Engineer: The target is a YgiT-type zinc finger protein from a Chloroflexota bacterium, possibly just one domain of it, and the binder is a nanobody.

Target sequence: MMDVEHQPPAVCPRCRCTVRPAMVRTDIWANDHLYIVEDVPAFICDGCLEQFYDDDVTDALRRLNEDGFLSIVPCREILVPVYSLAGEVQRARSSR

Starting nanobody: EVQLVESGGGLVQAGGSLRLSCVASGITVSKGMLAWYRQPPGNERDWVATIWKKRILYADSVKGRFTVSRDNAKNTLYLQMNSLEPEDTATYYCWDYFNKIWGQGTLVTVSS

Computed backbone of the complex, before any changes:
């Protein structure tokens, strides 16, 4: 068994593009609320933009999610409109 | 208090080499997510390289010419710049992602 700690891949397993260190943003749904988390250290794929986290980062995000983000103060809030697709699928079919 | 202090800049002819240093205090370089950026005269800051954990990645424009390393005993991040071109002329900055701190920069001028 290899003696390497669990680490993000150096090359994206999906698209084989280079994976680069970056500070990224991610969104988390918890308890019918949307939380946006910035300043997340990650490795991001140049090709498909998939984000890969070290175990330390994953653990930090998990702890915030489990606490419903009550342990930290948001740096800002934004209004996010929510739309329903109800009737829109039916409208396309019934409009003929 | 976190501080980053760059040094080693100067005037060098094209094809030459320089080694930049970023001495850190208030953080441990081996545990940080740190980068080199550069700002050419009259332009925005451009990413050069990032080191985090055991991975180092470089901008395409510097791959093969620039090398990042650390000296943990001196708590210092280095940028070894070889085969310098006039387009490498810039003020070079050290950046700490976790604390969002820039160094004051060190000027590199590459003459043709």

Where does the nanobody sit?

Analyst: On a site built around the target's strand residues R20 to M23 and P41 to F43, with a loop at P8 to A10 and the acidic D39, D54 and D56 nearby. Numbering is sequential along each chain, not an antibody scheme. Every structure and binding outcome here comes from computation rather than experiment.

Engineer: What happens with K53D in the nanobody's CDR2, together with A59T?

Analyst: That mutant ranks lower, so the starting design remains our reference, the best so far. Binder K53 forms salt bridges with target D54 and D56, and aspartate would probably repel both. Binder A59 has no consistent contact. The mutant cannot be placed reliably, so repulsion is only an inference.

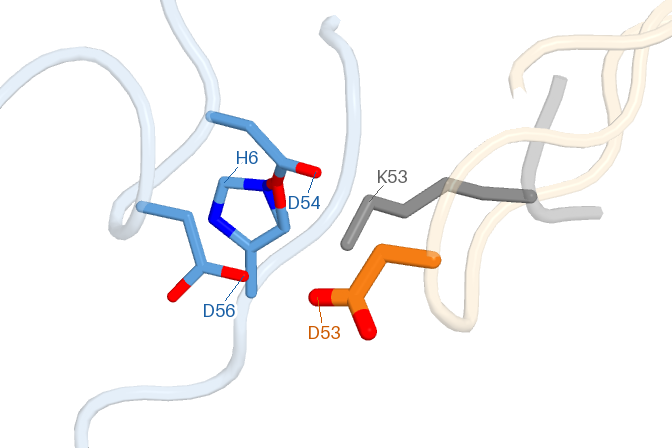
Binder K53D near target H6, D54 and D56, with the old side chain gray, the new one orange and target residues blue. The close-ups each come from a single predicted structure, whose polar contacts are dashed; a bond that most other predictions lack is treated as absent in the text.

Engineer: How about M33F in CDR1 with L57N in CDR2?

Analyst: The pair is predicted to improve binding and becomes the reference. Binder F33 keeps methionine's contacts with target P21, A22 and P41 and adds M23, suggesting that a ring covers this nonpolar patch better. Binder N57 retains leucine's contact with target R20 but gives up P21. Elsewhere, binder W52 trades target D54 and V57 for A42, and binder W47 leaves target R20. Neither mutation can take sole credit.

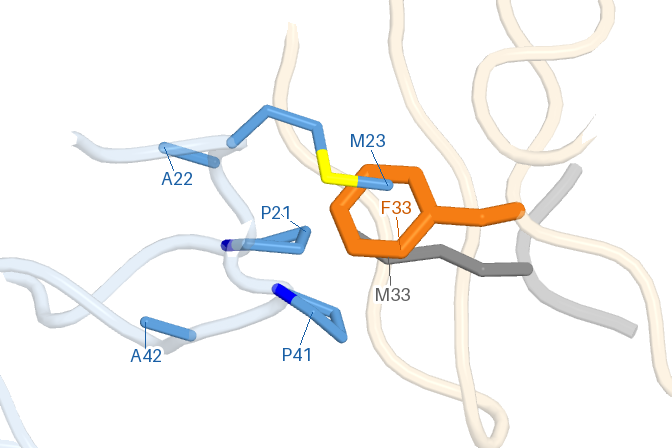
Binder M33F beside target P21, A22, M23 and P41.

Engineer: And F33W with F98M in CDR3?

Analyst: It ranks far lower. Binder F33 and F98 both rest against target M23 and P41 in the reference, while the mutant has no dependable placement. Enlarging one ring and replacing the other with a flexible chain may spoil their shared fit.

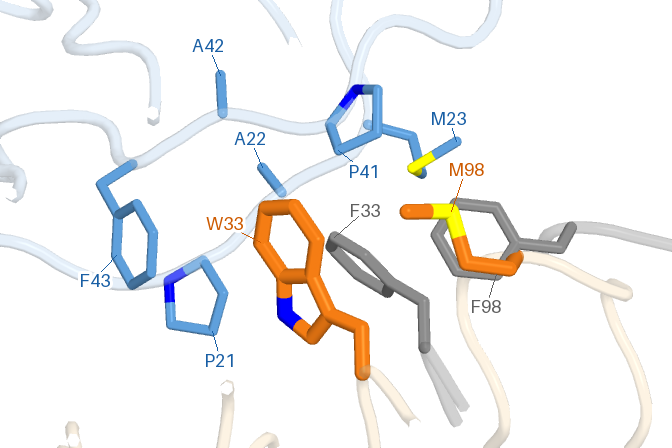
Binder F33W and F98M around target P21, M23, P41 and F43.

Engineer: What do F33L and the CDR2 mutation R55K do?

Analyst: The modelled interaction gets much weaker. Binder R55 hydrogen-bonds to the backbone of target P8 and P9 and touches P8, P21 and F43. Lysine keeps the charge without the flat guanidinium group, while leucine removes the ring at binder position 33. The new contacts are uncertain, and either change could be responsible.

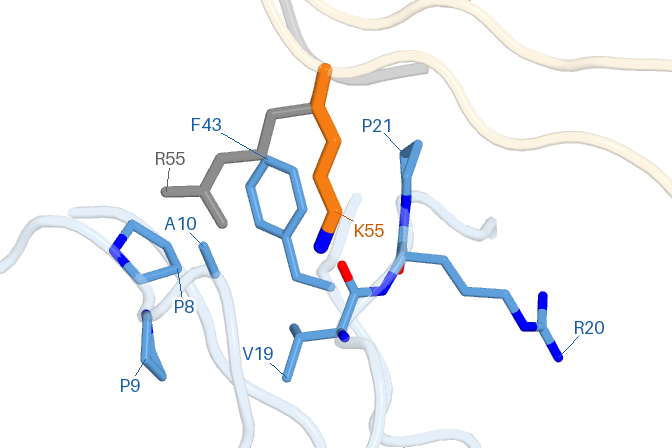
Binder R55K overlaid on the reference pose, near target P8, P9, P21 and F43.

Engineer: Suppose CDR2 takes T50Y and W52L.

Analyst: That is expected to hurt badly. Binder T50 lies against target P21, and binder W52 against target P41, A42 and F43. Tyrosine may be too bulky for threonine's space, but there is no trustworthy mutant structure to confirm it.

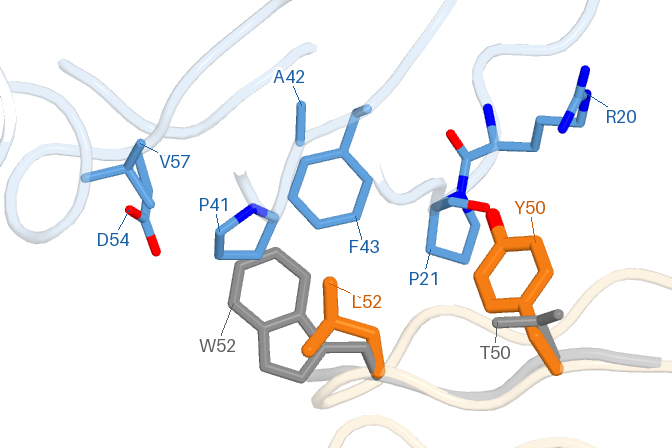
Binder T50Y and W52L on the reference pose, with target P21, P41 and F43.

Engineer: What about Y97S and F98V, both in CDR3?

Analyst: The ranking is about the same, and the reference stays. Binder S97 still touches target M23, as tyrosine does. Binder V98 loses phenylalanine's contacts with target M23 and P41. Meanwhile binder K53 gains target F43, and binder R55 stops packing against target P8. These two CDR3 rings appear dispensable in this setting.

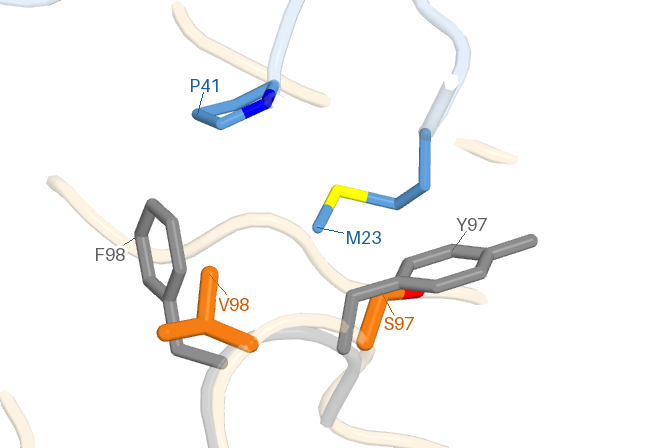
Binder Y97S and F98V beside target M23 and P41.

Engineer: How does F33Y with K53R fare?

Analyst: It is predicted to impair binding severely. Tyrosine adds a hydroxyl where binder F33 meets the nonpolar patch, and arginine reshapes the binder's side of a salt bridge to target D54. Burying that hydroxyl could be costly, though the mutant's position is too uncertain to tell.

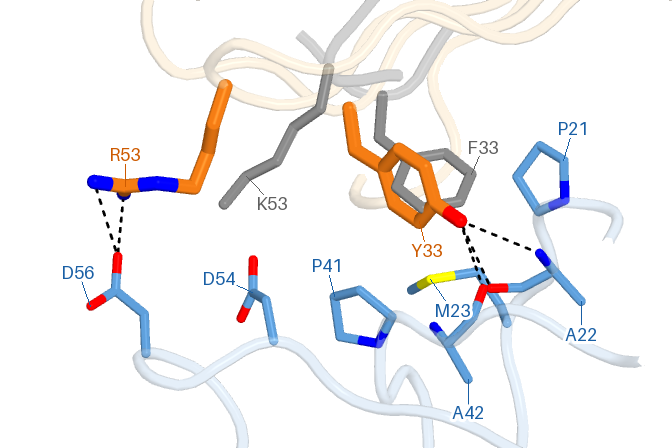
Binder F33Y and K53R with target P21, P41, D54 and D56.

Engineer: And T50D with N57T?

Analyst: This one ranks lower. Binder D50 still touches target P21, while binder position 57 switches from target R20 to P21. Binder K53 gains a salt bridge to target D56, but binder W52 and R55 lose packing against target A42 and P8, respectively. A carboxylate against a nonpolar proline ring is a plausible penalty.

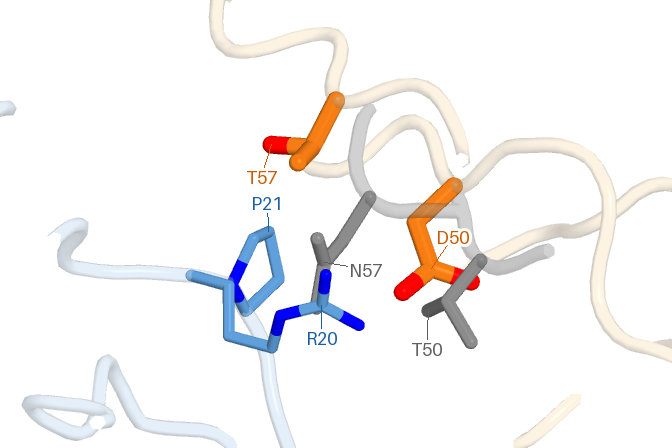
Binder T50D and N57T next to target R20 and P21.

Engineer: What if two leucines go in, T50L and R55L?

Analyst: The modelled interaction becomes far weaker. Binder L50 would put more bulk beside target P21, and the side chain of binder L55 cannot make arginine's hydrogen bonds to the target loop. No reliable arrangement emerges, and the pair does not reveal which change matters.

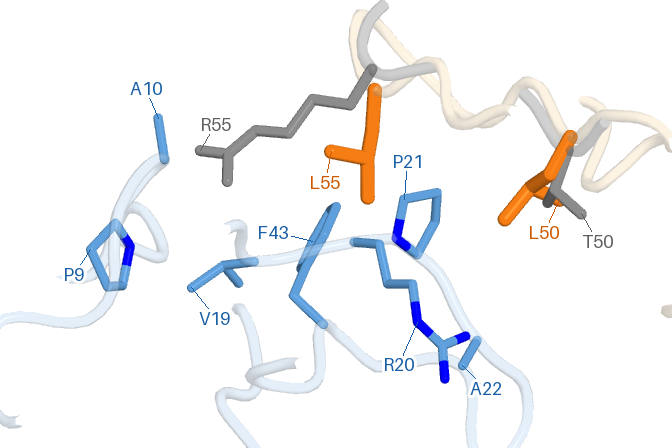
Binder T50L and R55L on the reference pose, near target P9, P21 and F43.

Engineer: Take F33Y with T50N.

Analyst: Those are expected to hurt a great deal. Binder F33 and T50 both touch target P21, and both replacements bring extra polar atoms. These might give up water without finding hydrogen-bond partners, although the new contacts are unresolved.

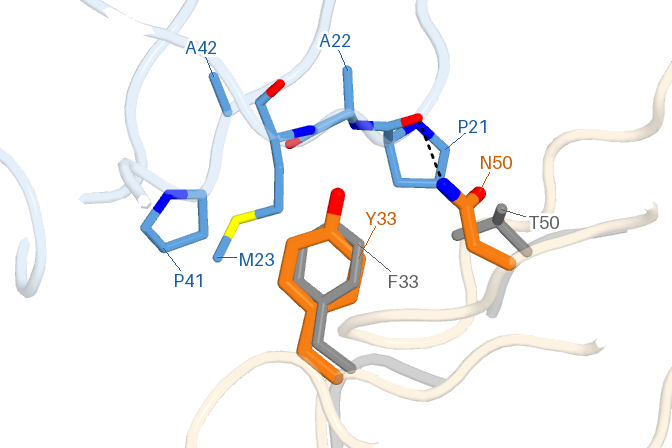
Binder F33Y and T50N around target P21, A22 and P41.

Engineer: What comes of F33L with T50F?

Analyst: The mutant ranks far below the reference. Of these two binder neighbours of target P21, one loses a ring and the other gains one. No convincing complex results, suggesting that bulk at position 50 cannot stand in for the ring at 33.

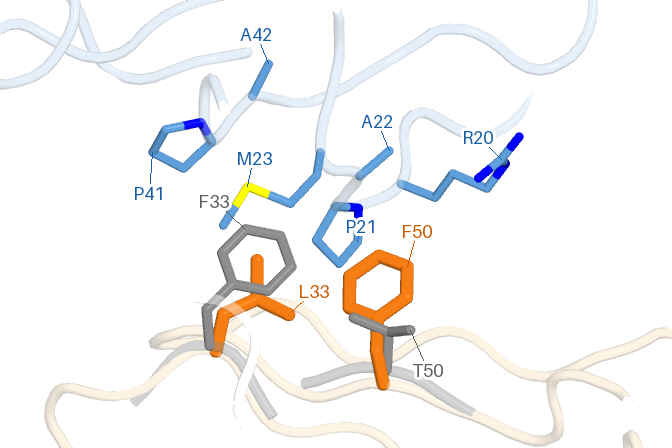
Binder F33L and T50F overlaid on the reference pose, with target R20, P21 and P41.

Engineer: And N57K with Y97F?

Analyst: Together they are predicted to impair binding sharply. Binder N57 touches target R20, so lysine could bring two positive charges together. Binder Y97, against target M23, loses only its hydroxyl. Repulsion is a reasonable guess, but the mutant's geometry is unclear.

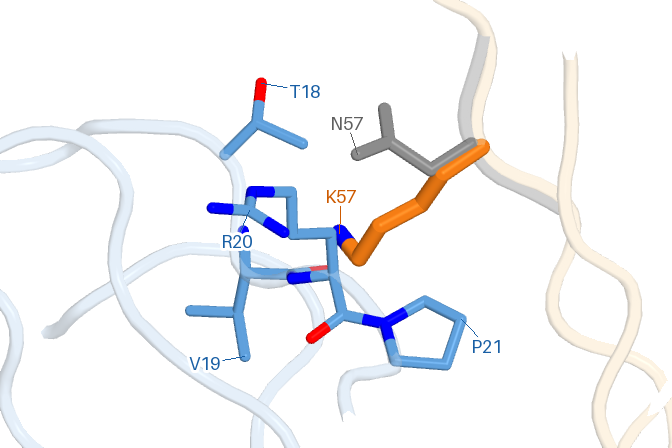
Binder N57K on the reference pose, beside target T18, V19, R20 and P21.

Engineer: How about F33R with N57L?

Analyst: It ranks much lower, with no secure placement. Binder L57 restores the starting residue beside target R20. Binder R33 would put a charge on the nonpolar patch of target P21, A22, M23 and P41, which seems the likelier problem.

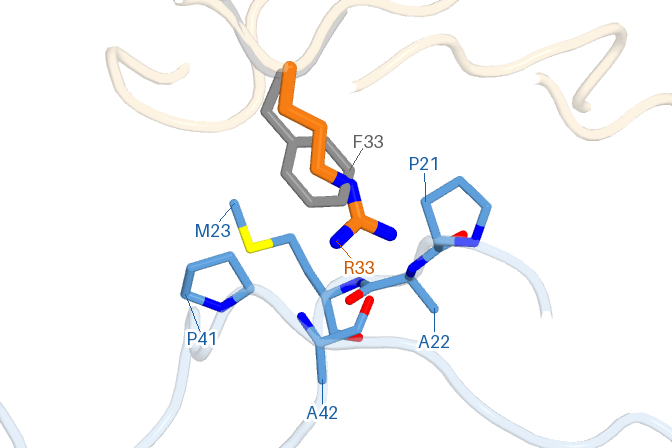
Binder F33R on the reference pose, facing target P21, A22, M23 and P41.

Engineer: What does F33L do alongside Y97F?

Analyst: The modelled interaction gets far weaker. Binder F33 and Y97 share target M23 in the reference. Both replacements are nonpolar, so hydrophobicity alone seems insufficient, and shape may matter. The predictions leave their contacts unsettled.

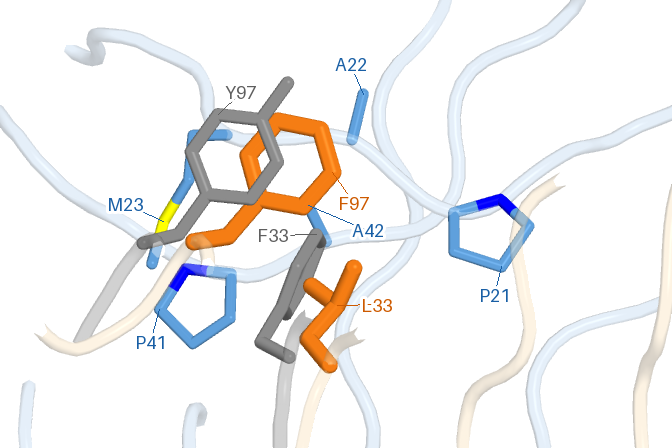
Binder F33L and Y97F near target P21, M23 and P41.

Engineer: And F33L with K100Y in CDR3?

Analyst: That combination is expected to hurt greatly. Binder K100 forms a salt bridge with target D39, which neutral tyrosine cannot replace. The mutant has no clear docking position, and because the other F33L mutants also fall steeply, the bridge's own worth is unknown.

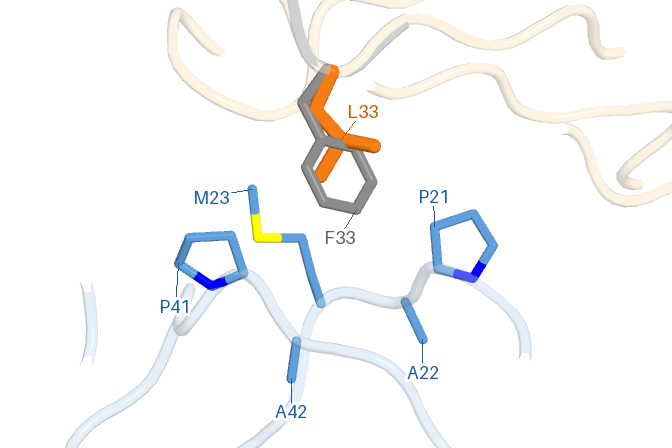
Binder F33L overlaid on the reference pose, by target P21, A22, M23 and P41.

Engineer: What about W52L with Y97L?

Analyst: This mutant ranks higher and becomes the reference. Binder L97 reaches target P21, M23 and P41, where tyrosine touches only M23. Binder L52 keeps target F43, drops P41 and A42, and adds D54. The nanobody also shifts: its F33 exchanges target A22 and M23 for F43, its framework W47 meets target T18 and R20, and its N57 leaves target R20. The leucines may allow a snugger seating. Since W52L is acceptable here, T50Y looks more suspect in their earlier pairing.

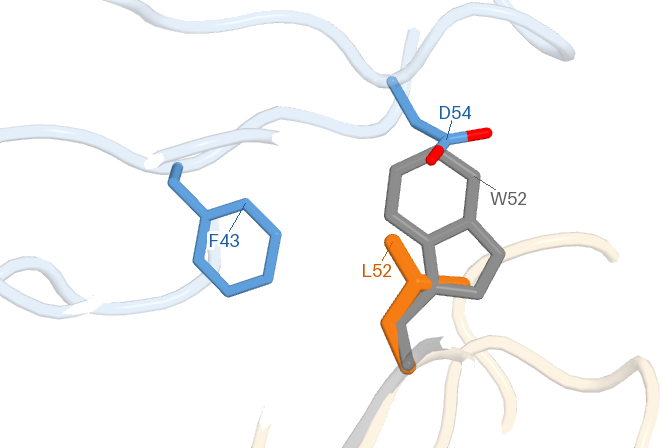
Binder W52L near target F43 and D54, with the old binder laid onto the new pose.

Engineer: From there, what do R55L and F98Y do?

Analyst: They are predicted to improve binding, and both carry forward. Binder Y98 keeps phenylalanine's contact with target P41, adds D54 and V57, and hydrogen-bonds to D54, a natural partner for a hydroxyl. Binder L55 lies against target P8 and F43, replacing arginine's backbone hydrogen bond to P8 and contacts with P9 and A10.

The nanobody's framework Y37 also gains a hydrogen bond to the backbone of target P21, and its L52 reaches target P8, while its K53 loses the salt bridge to target D54. The gains apparently outweigh the losses, which also casts suspicion on T50L in the earlier R55L mutant.

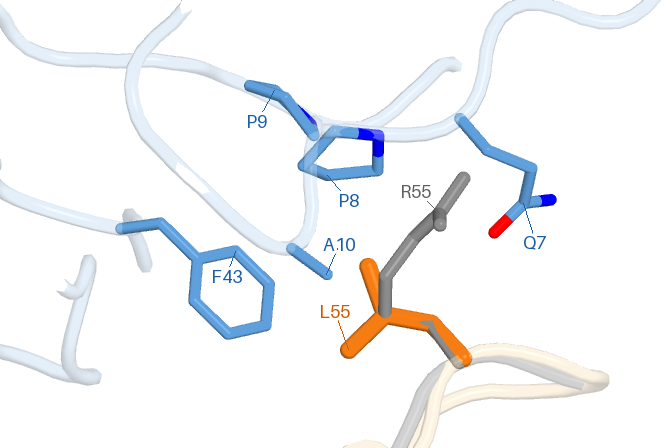
Binder R55L beside target P8, P9, A10 and F43.

Engineer: How do Y58F in CDR2 and L97V compare?

Analyst: The modelled interaction gets weaker. Binder position 58 only grazes target T18 with either ring. Binder L97 now spans target P21, A22, M23 and P41, whereas valine reaches only P41. That shorter reach probably explains the drop, despite new contacts from binder K63 and W95 to target T18 and P21, respectively.

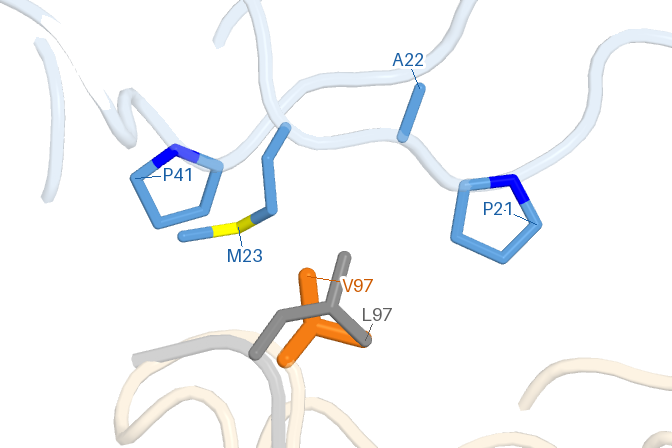
Binder L97V facing target P21, A22, M23 and P41.

Engineer: And F33L with L97S?

Analyst: That ranks far lower. Binder F33 covers target P21, P41, A42 and F43, sharing both prolines with binder L97. Removing the ring and introducing a small polar serine probably strips away much of that packing, though no credible complex is available to show it.

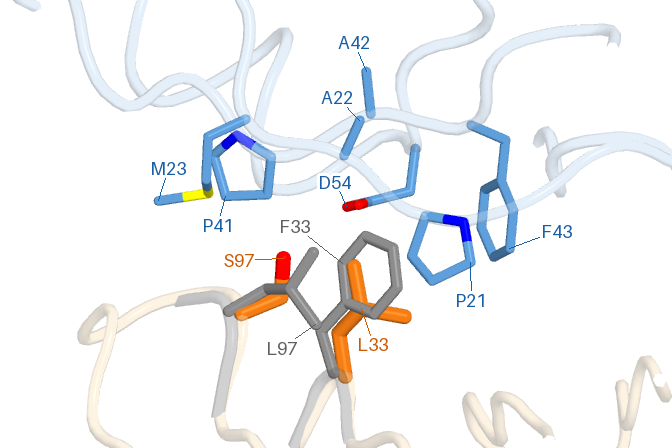
Binder F33L and L97S on the reference pose, with target P21, M23, P41 and F43.

Engineer: Which design comes out best overall?

Analyst: The one carrying M33F, W52L, R55L, L57N, Y97L and F98Y. It ranks far higher than the start, and its interface is predicted with confidence.

Final nanobody: EVQLVESGGGLVQAGGSLRLSCVASGITVSKGFLAWYRQPPGNERDWVATILKKLINYADSVKGRFTVSRDNAKNTLYLQMNSLEPEDTATYYCWDLYNKIWGQGTLVTVSS

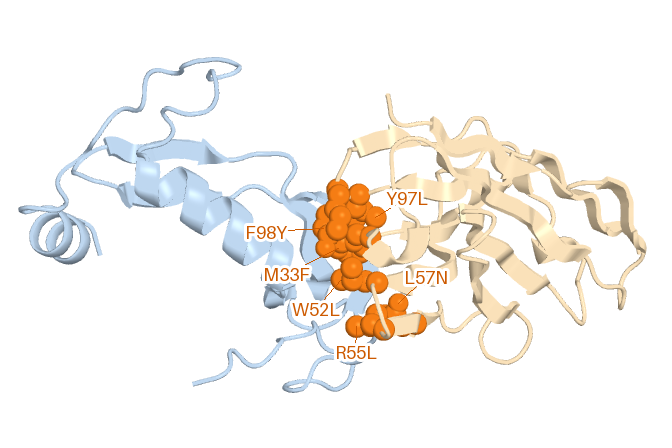
The whole final complex, with the target pale blue, the binder pale orange and side chains that differ from the start as orange spheres.

Engineer: So what does this target want from a binder?

Analyst: The predictions favor closely fitted nonpolar side chains over target P21, M23, P41 and F43. On the binder, that means phenylalanine at 33, leucine at 97 and a compact threonine at 50, with leucines at 52 and 55 covering target P8 and F43. Binder W47 and W95 extend the packing.

Around that core, they favor polar groups with partners. Binder Y98 hydrogen-bonds to target D54, and binder Y37 and N57 to the backbone of target P21 and V19, respectively. Binder K53 pairs with target E5 and D56, and binder K100 with target D39.

They argue against replacing binder F33, putting bulk or charge at 50, shortening L97, or placing like charges together at 53 or 57. Every mutant contains two mutations, so these preferences are inferences and may depend on context: W52L and R55L each appear in a steep loss, yet both belong to the highest-ranked design.